# Side-chain replacements in a nanobody against a Campylobacterales DUF309 domain-containing protein

The target, a DUF309 domain-containing protein from Campylobacterales, had the sequence: MATEPTGITESCEAFVLSISEGRYYDAHEDLEPLWYPRRFEDNNEVRLWKGFINAAVSFELAKRGRKEASAKAWQTYLKYFSLLENLVTPHKELYVKIAKLLEKKHGMLCASAALSRTQR

The binder, a nanobody (VHH), started from the sequence: EVQLVESGGGVVQPGRSLRLSCAASGFSFSLYIMHWVRQAPGKGLEWIGNIRLAGDTNYNPSLKSLVTISRDDSTNTLYLQMNSLRAEDTAIYYCARNSGFSPSSPLGYWGKGTLVTVSS

In silico complex, binder last:
């Protein structure tokens, strides 16, 4: 039996650190080697990794002042993030940790937008 | 099958504090932004605030000094602490969840509410 891809936990932990330190290009690079060889699989866990990569892209674009492109990448992340709730994986707790971190970072960028979500 | 059940309402004297709870079930509570909303007699809905996945909060500026929202993901419970209550705080208090994962999605799931009456 091939070992569990030895990069999942390690790549995700590197991603967490890179996101936490605002190194969003590095965060993209932390997950790309995990995702790229498996990108054509019909596999929701692999799709979730693509989602995390898109969140990193969103934050990098925001850092560069690219607001519309950043928002598009974030919407792509949310599409794939929706897969997490029902995903069966030994890494679920790790992915929930990542999702909480990403949502926190996004919330910091969108503090003024939070008031508009009340849908008057 | 999303269920939100508020509790802790009742009659309370002006100047007192009150803590409301919302028990959540039927969904992965830790993955959703959660909200408190109130409706005073004869008035429209007033958003109180929300709490994000990692515990960051946003508040209606008019209520910010009076309320604290917290969450306990281990017990699937949302809390509203209210201090220095006034007669104008008399209202039905609702907990609510967005219909989707976007912070801009409408509040699609609501509890039945708990009545708080502030009266001497």
């Amino acid at each position: 039996m091939a070992t569990e891809p030895t990069g999942i936990t390690e790549s995700c932990e590197a991603f967490v650190l890179s996101i936490s330190e605002g190194r969003y290009y590095d965060a993209h690079e932390d997950l790309e080697p995990l995702w790229y060889p498996r990108r054509f699989e019909d596999n929701n866990e692999v799709r979730l990794w693509k989602g995390f990569i898109n969140a990193a892209v969103s934050f990098e674009l925001a850092k560069r002042g690219r607001k519309e492109a950043s928002a598009k990448a974030w919407q792509t992340y949310l599409k794939y993030f929706s897969l997490l709730e029902n995903l069966v994986t030994p890494h679920k707790e790790l992915y929930v940790k990542i999702a909480k971190l990403l949502e926190k970072k996004h919330g910091m960028l969108c503090a003024s937008a939070a008031l508009s979500r009340t849908q008057r | 099958e999303v269920q939100l059940v508020e509790s802790g309402g009742g009659v309370v004297q002006p100047g007192r504090s009150l803590r409301l709870s919302c028990a959540a079930s039927g969904f992965s509570f830790s993955l959703y932004i959660m909200h408190w909303v109130r409706q005073a007699p004869g008035k429209g809905l007033e958003w109180i605030g929300n709490i994000r996945l990692a515990g960051d909060t946003n508040y209606n500026p008019s209520l910010k000094s009076l309320v604290t929202i917290s969450r306990d993901d281990s017990t699937n419970t949302l809390y509203l602490q209210m201090n220095s209550l006034r007669a104008e705080d008399t209202a039905i208090y609702y907990c609510a969840r967005n219909s989707g994962f976007s912070p801009s999605s409408p509040l699609g799931y609501w509890g039945k509410g708990t009545l708080v009456t502030v009266s001497s």

The site lay on a helical surface of the target, where hydrophobic F81, L84 and V96 were flanked by charged E85, K100, E103 and K104. In the starting design, the binder's CDR1 loop covered the hydrophobic patch and E85, while CDR2 lay against K100, E103 and K104. Binder F101 in CDR3 rested on target F81 and S82, and framework D73 formed a salt bridge with target K100. All structures and outcomes described here were computed, not measured.

## P103Y

Adding P103Y to the binder was predicted to make little difference to binding. The backbone of this CDR3 proline had formed a hydrogen bond with target R117, whereas tyrosine found no lasting partner and the pose shifted. That bond therefore appeared dispensable. The starting design remained the parent sequence, the best design so far and the basis of the next variant.

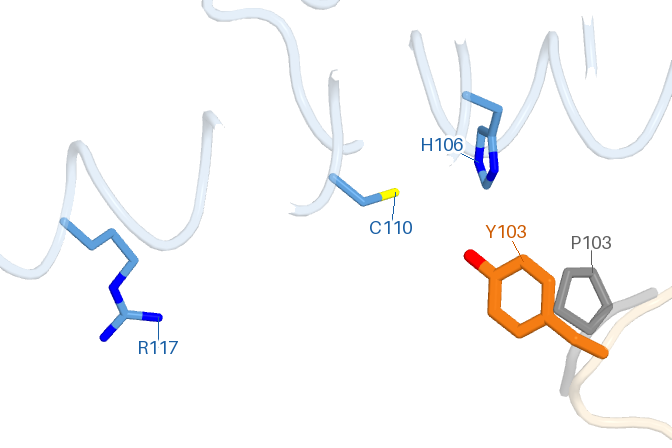
P103Y is shown with target H106, C110 and R117, with the old side chain gray, the new one orange and target residues blue. Throughout, dashed lines are the polar contacts of just the one model drawn; the text goes by what most predictions agree on, which may be fewer bonds.

## N58D

The computed outcome of N58D was a more stable complex. The CDR2 asparagine had only grazed target A114, and aspartate made no persistent contact. Elsewhere, binder D56 gained a salt bridge with target K104, while binder S28 lost a hydrogen bond to target E85 but kept the one from its backbone. The benefit may thus have been indirect, arising from better charge pairing nearby. N58D entered the parent sequence.

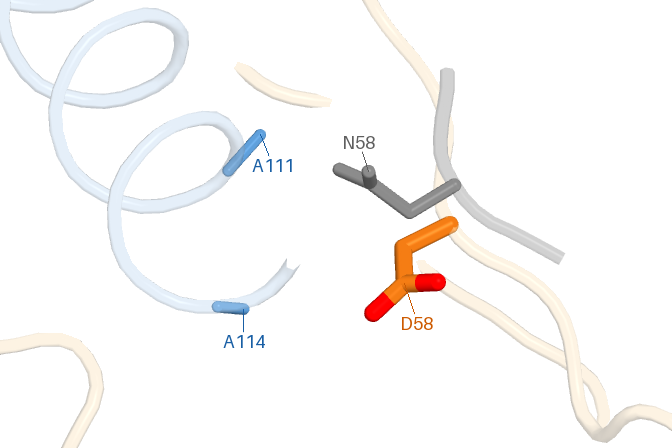
N58D is shown with target A111 and A114.

## L31F

With L31F in place, modelled engagement of the target was far worse than with the parent sequence. This CDR1 leucine had nestled among target F81, L84, E85 and V96, and the variant could not be placed with confidence. Phenylalanine preserved the hydrophobic character, so its larger, rigid ring was the likely difficulty. Leucine was retained.

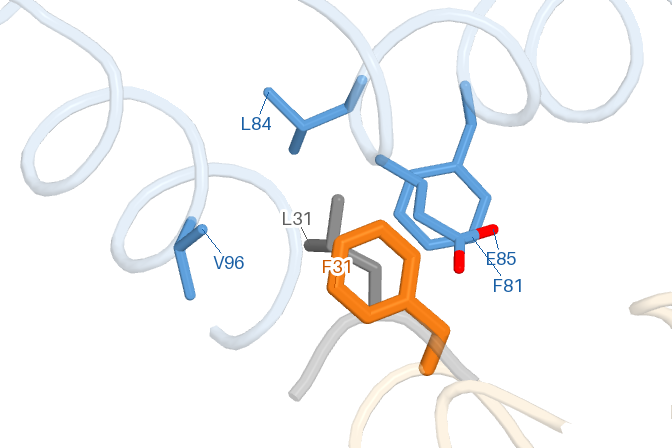
L31F is shown with target F81, L84, E85 and V96.

## L53A

Introducing L53A was predicted to weaken binding greatly. In CDR2, leucine had lain against target K100 and E103, with a backbone hydrogen bond to the latter. The alanine variant had no reliable pose and was set aside. A methyl group probably covered too little of the aliphatic stems of these charged residues.

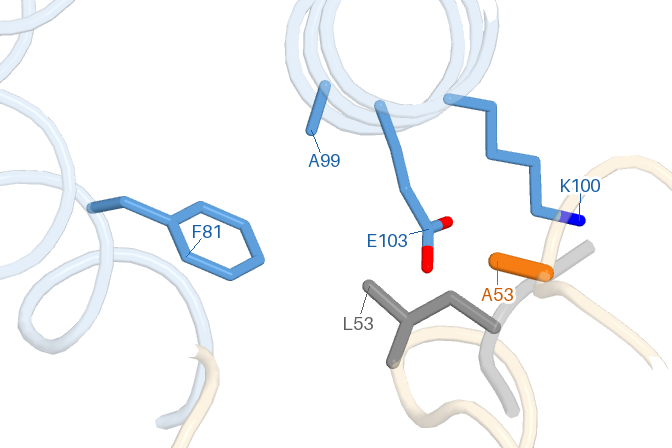
L53A is shown with target F81, A99, K100 and E103.

## R52N

R52N stabilized the predicted complex. The CDR2 arginine had formed a salt bridge with target E103, and asparagine stayed against that residue without the charge pair. The pose shifted: binder L53 lost its backbone hydrogen bond to target E103 but reached target F81 and A99, and binder A54 met target E103. The shorter side chain may have let the loop settle more favorably, outweighing the lost bonds. R52N was carried forward with N58D.

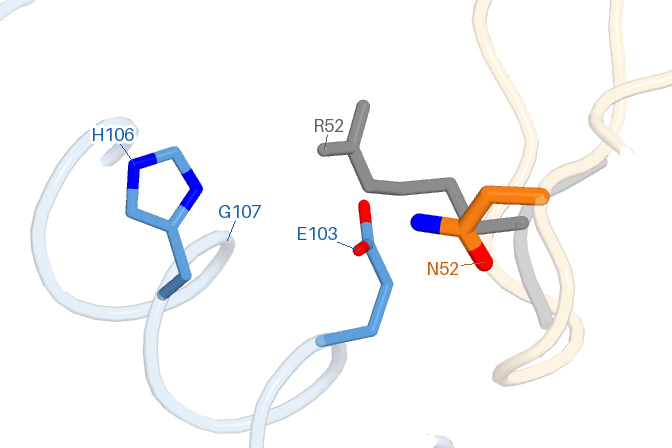
R52N is shown with target E103, H106 and G107.

## S30D

The S30D variant was expected to engage the target far less well than the parent sequence. Serine in CDR1 had only brushed target V96 and K100, and no dependable pose emerged with aspartate. Such light contacts did not explain so large a loss, although the cost of partly burying a carboxylate was one possibility. Serine was kept.

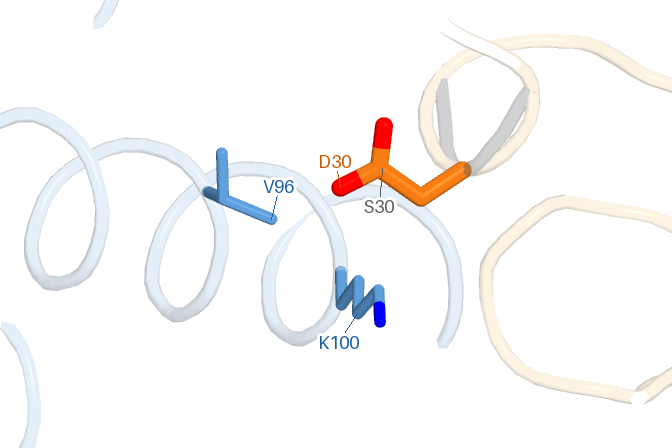
S30D is overlaid on the parent's pose, with target V96 and K100.

## Y32F

Adding Y32F made predicted binding much weaker. The CDR1 tyrosine had both leaned on target E85 and formed a hydrogen bond with it. Phenylalanine preserved the packing but lost the bond. Because the two residues differ only by a hydroxyl, the comparison pointed to that hydrogen bond as an important anchor, and tyrosine stayed.

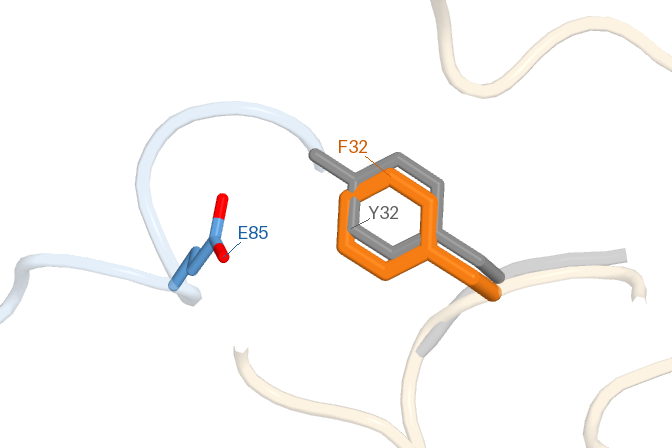
Y32F is shown with target E85.

## L31Y

The modelled outcome of L31Y was a strongly destabilized complex. Leucine's fit against target F81, L84, E85 and V96 gave way to an uncertain placement, and the replacement was dropped. Together with L31F, this suggested that the patch could not accommodate an aromatic ring from this position, with or without a hydroxyl.

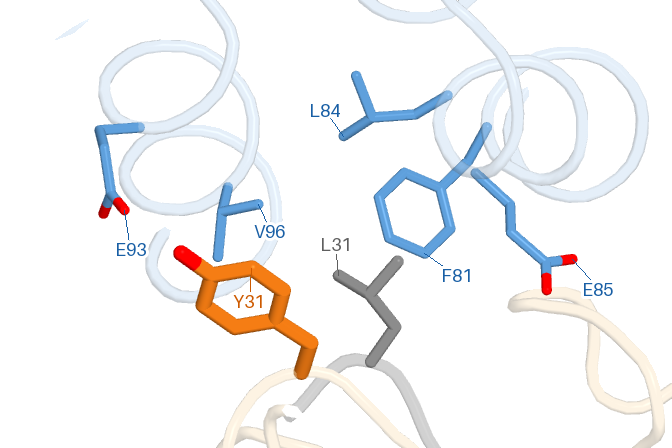
L31Y is shown with target F81, L84, E85, E93 and V96.

## L31I

With L31I, the binder was predicted to engage the target about as well as the parent sequence. Isoleucine kept the contacts with target F81, E85 and V96, though not with L84. An aliphatic side chain of leucine's size apparently sufficed despite different branching. As it offered no clear gain, the parent sequence kept L31.

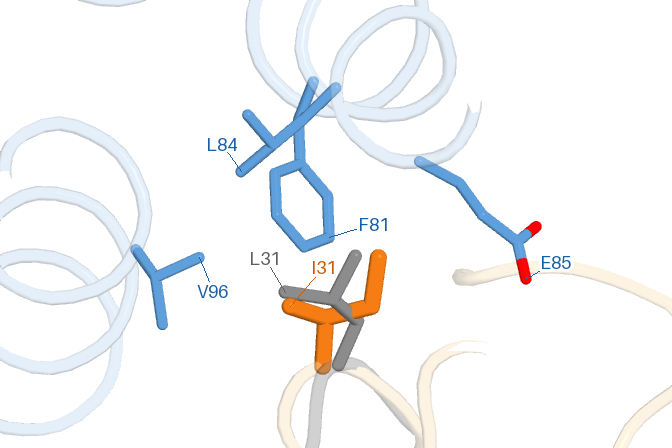
L31I is shown with target F81, L84, E85 and V96.

## L53Q

Introducing L53Q was expected to make binding far weaker. Leucine by now touched target F81, A99, K100 and E103, whereas the glutamine variant lacked a trustworthy pose. Glutamine has comparable reach, so its polar amide was probably ill suited to a surface of nonpolar side chains and aliphatic stems. The parent sequence was unchanged.

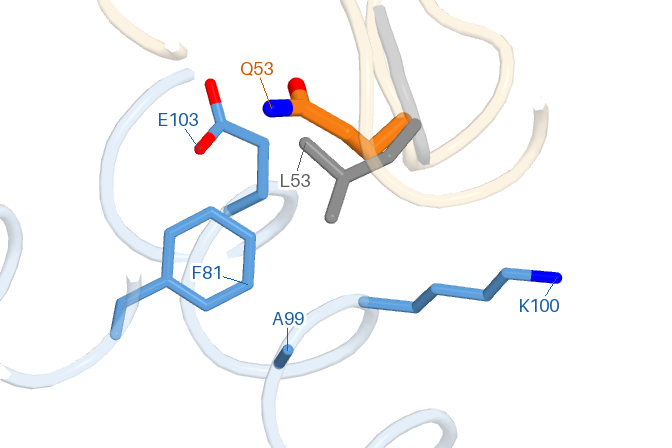
L53Q is overlaid on the parent's pose, with target F81, A99, K100 and E103.

## S28K

S28K severely destabilized the computed complex. The CDR1 serine had sat against target E85 and bonded to it through the backbone. Although lysine could in principle pair with glutamate, the variant could not be positioned reliably. Its length may have disturbed the close backbone approach, or its charge may have been repelled by target K92. Serine was retained.

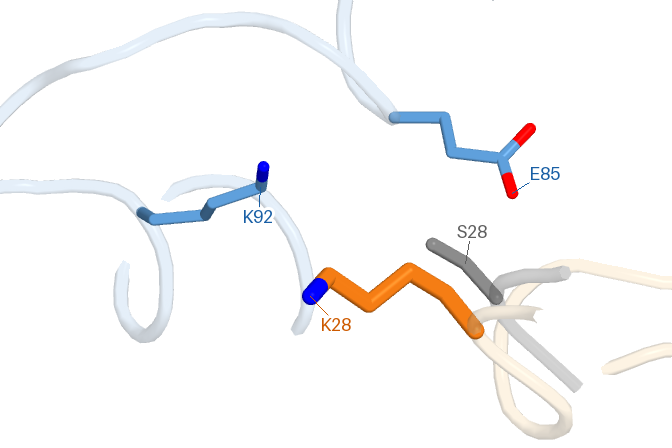
S28K is shown with target E85 and K92.

## I33W

With I33W in place, predicted engagement was better than with the parent sequence. This CDR1 isoleucine had touched target E103 in the starting design but no longer held a steady contact. Tryptophan reached E103, while contacts were lost between binder L53 and target F81 and between binder A54 and target E103. The broad indole plausibly filled space that isoleucine had left open. I33W joined R52N+N58D in the parent sequence.

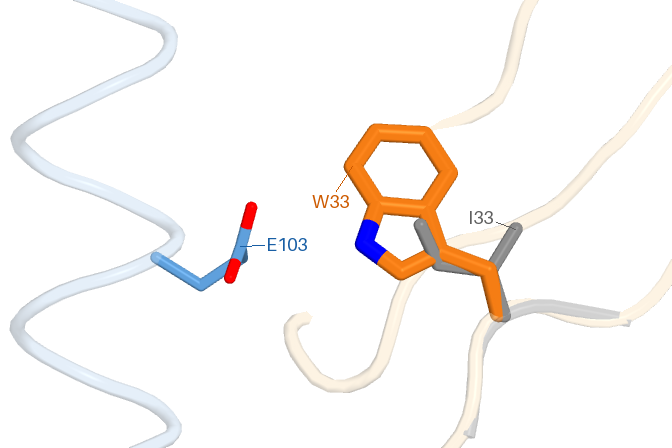
I33W is shown with target E103.

## L53Y

Adding L53Y weakened modelled binding sharply. Leucine had rested on target A99, K100 and E103, and the tyrosine variant yielded no convincing pose. The ring may have been too bulky or too flat for this stretch of helix, and it was not adopted.

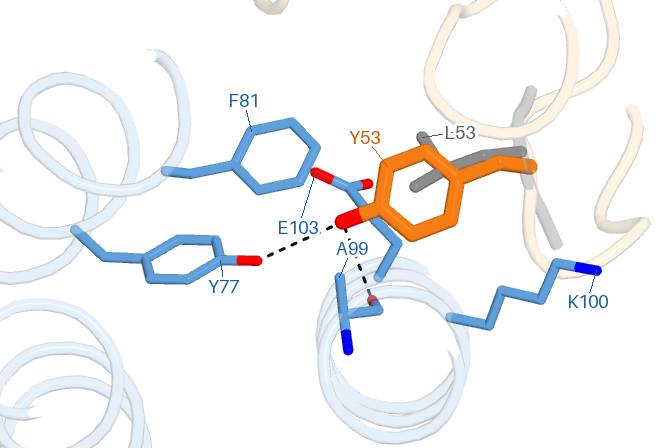
L53Y is shown with target Y77, F81, A99, K100 and E103.

## L53A

L53A, now made in the I33W+R52N+N58D background, was again predicted to destabilize the complex greatly. Without leucine against target A99, K100 and E103, the binder's placement became uncertain. The neighboring replacements had apparently not relieved the need for nonpolar bulk here, so leucine remained.

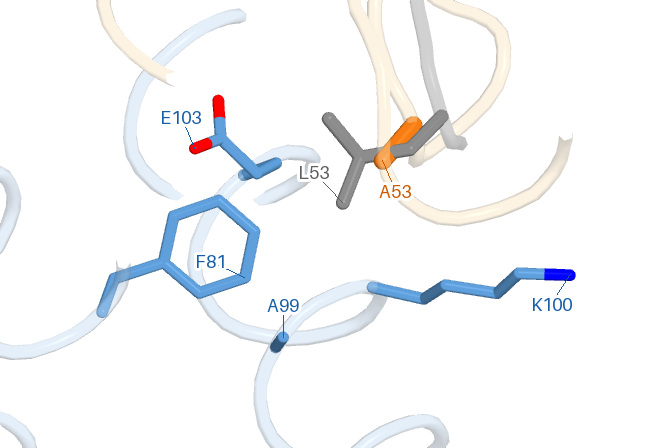
L53A is shown with target F81, A99, K100 and E103.

## S30Y

The S30Y variant was computed to engage the target about as well as the parent sequence. Where serine had skimmed target V96 and K100, tyrosine settled onto V96, and binder L31 lost its own contact with that residue. Binder S28 regained a hydrogen bond to target E85, and binder L53 again met target F81. These gains and losses may have cancelled out, and S30Y was not carried forward.

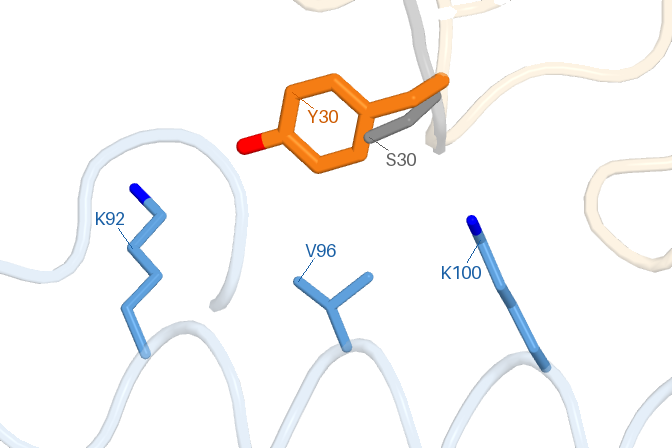
S30Y is shown with target K92, V96 and K100.

## L53Q

Adding L53Q to the parent sequence containing W33 was predicted to make binding much weaker. Leucine's packing against target A99, K100 and E103 was replaced by no well-defined arrangement, and the variant was set aside. The same result in both backgrounds supported a preference for a nonpolar side chain.

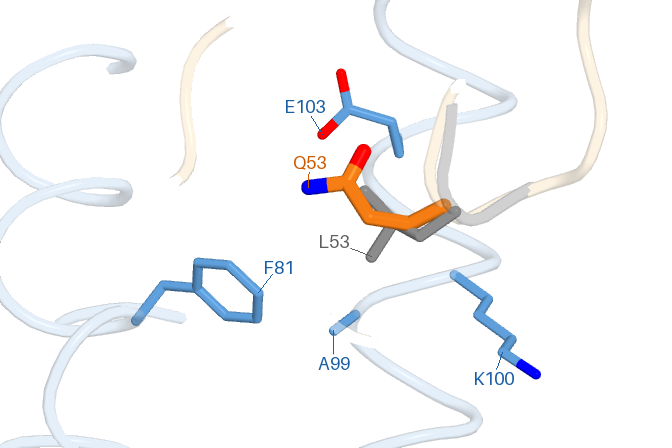
L53Q is overlaid on the parent's pose, with target F81, A99, K100 and E103.

## The resulting design and the target's preferences

The best design was I33W+R52N+N58D, which had a confidently modelled interface and was predicted to bind far better than the start. Its sequence was: EVQLVESGGGVVQPGRSLRLSCAASGFSFSLYWMHWVRQAPGKGLEWIGNINLAGDTDYNPSLKSLVTISRDDSTNTLYLQMNSLRAEDTAIYYCARNSGFSPSSPLGYWGKGTLVTVSS

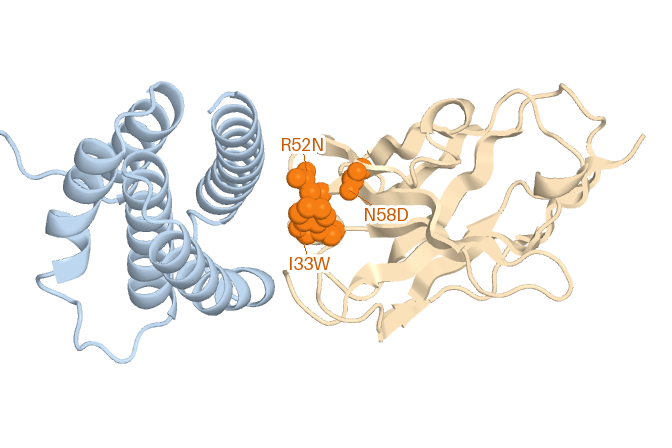
The whole final complex is shown with the target pale blue, the binder pale orange and the side chains that differ from the start as orange spheres.

The predictions favored a binder with medium-sized aliphatic side chains at positions 31 and 53. Position 31 accepted leucine or isoleucine against the target patch around F81 and V96. At position 53, facing target A99, K100 and E103, leucine far outperformed every alternative tried. Target E85 was best served by the hydroxyl of binder Y32 and the backbone of a small residue, serine, at position 28.

Around this core, the predictions preferred tryptophan at binder position 33 and asparagine at 52, both against target E103, and aspartate at 58, which seemed to act indirectly. The final interface also included salt bridges from binder D56 and D73 to target K104 and K100, respectively, and binder F101 against target F81 and S82, although these positions were never varied.

The predictions disfavored aromatic rings at binder position 31, a small, polar or aromatic residue at 53, loss of the hydroxyl at 32, lysine at 28, and aspartate at 30, where the larger but neutral tyrosine was tolerated. Shape and packing appeared to matter more than simply placing an opposite charge beside each charged target residue.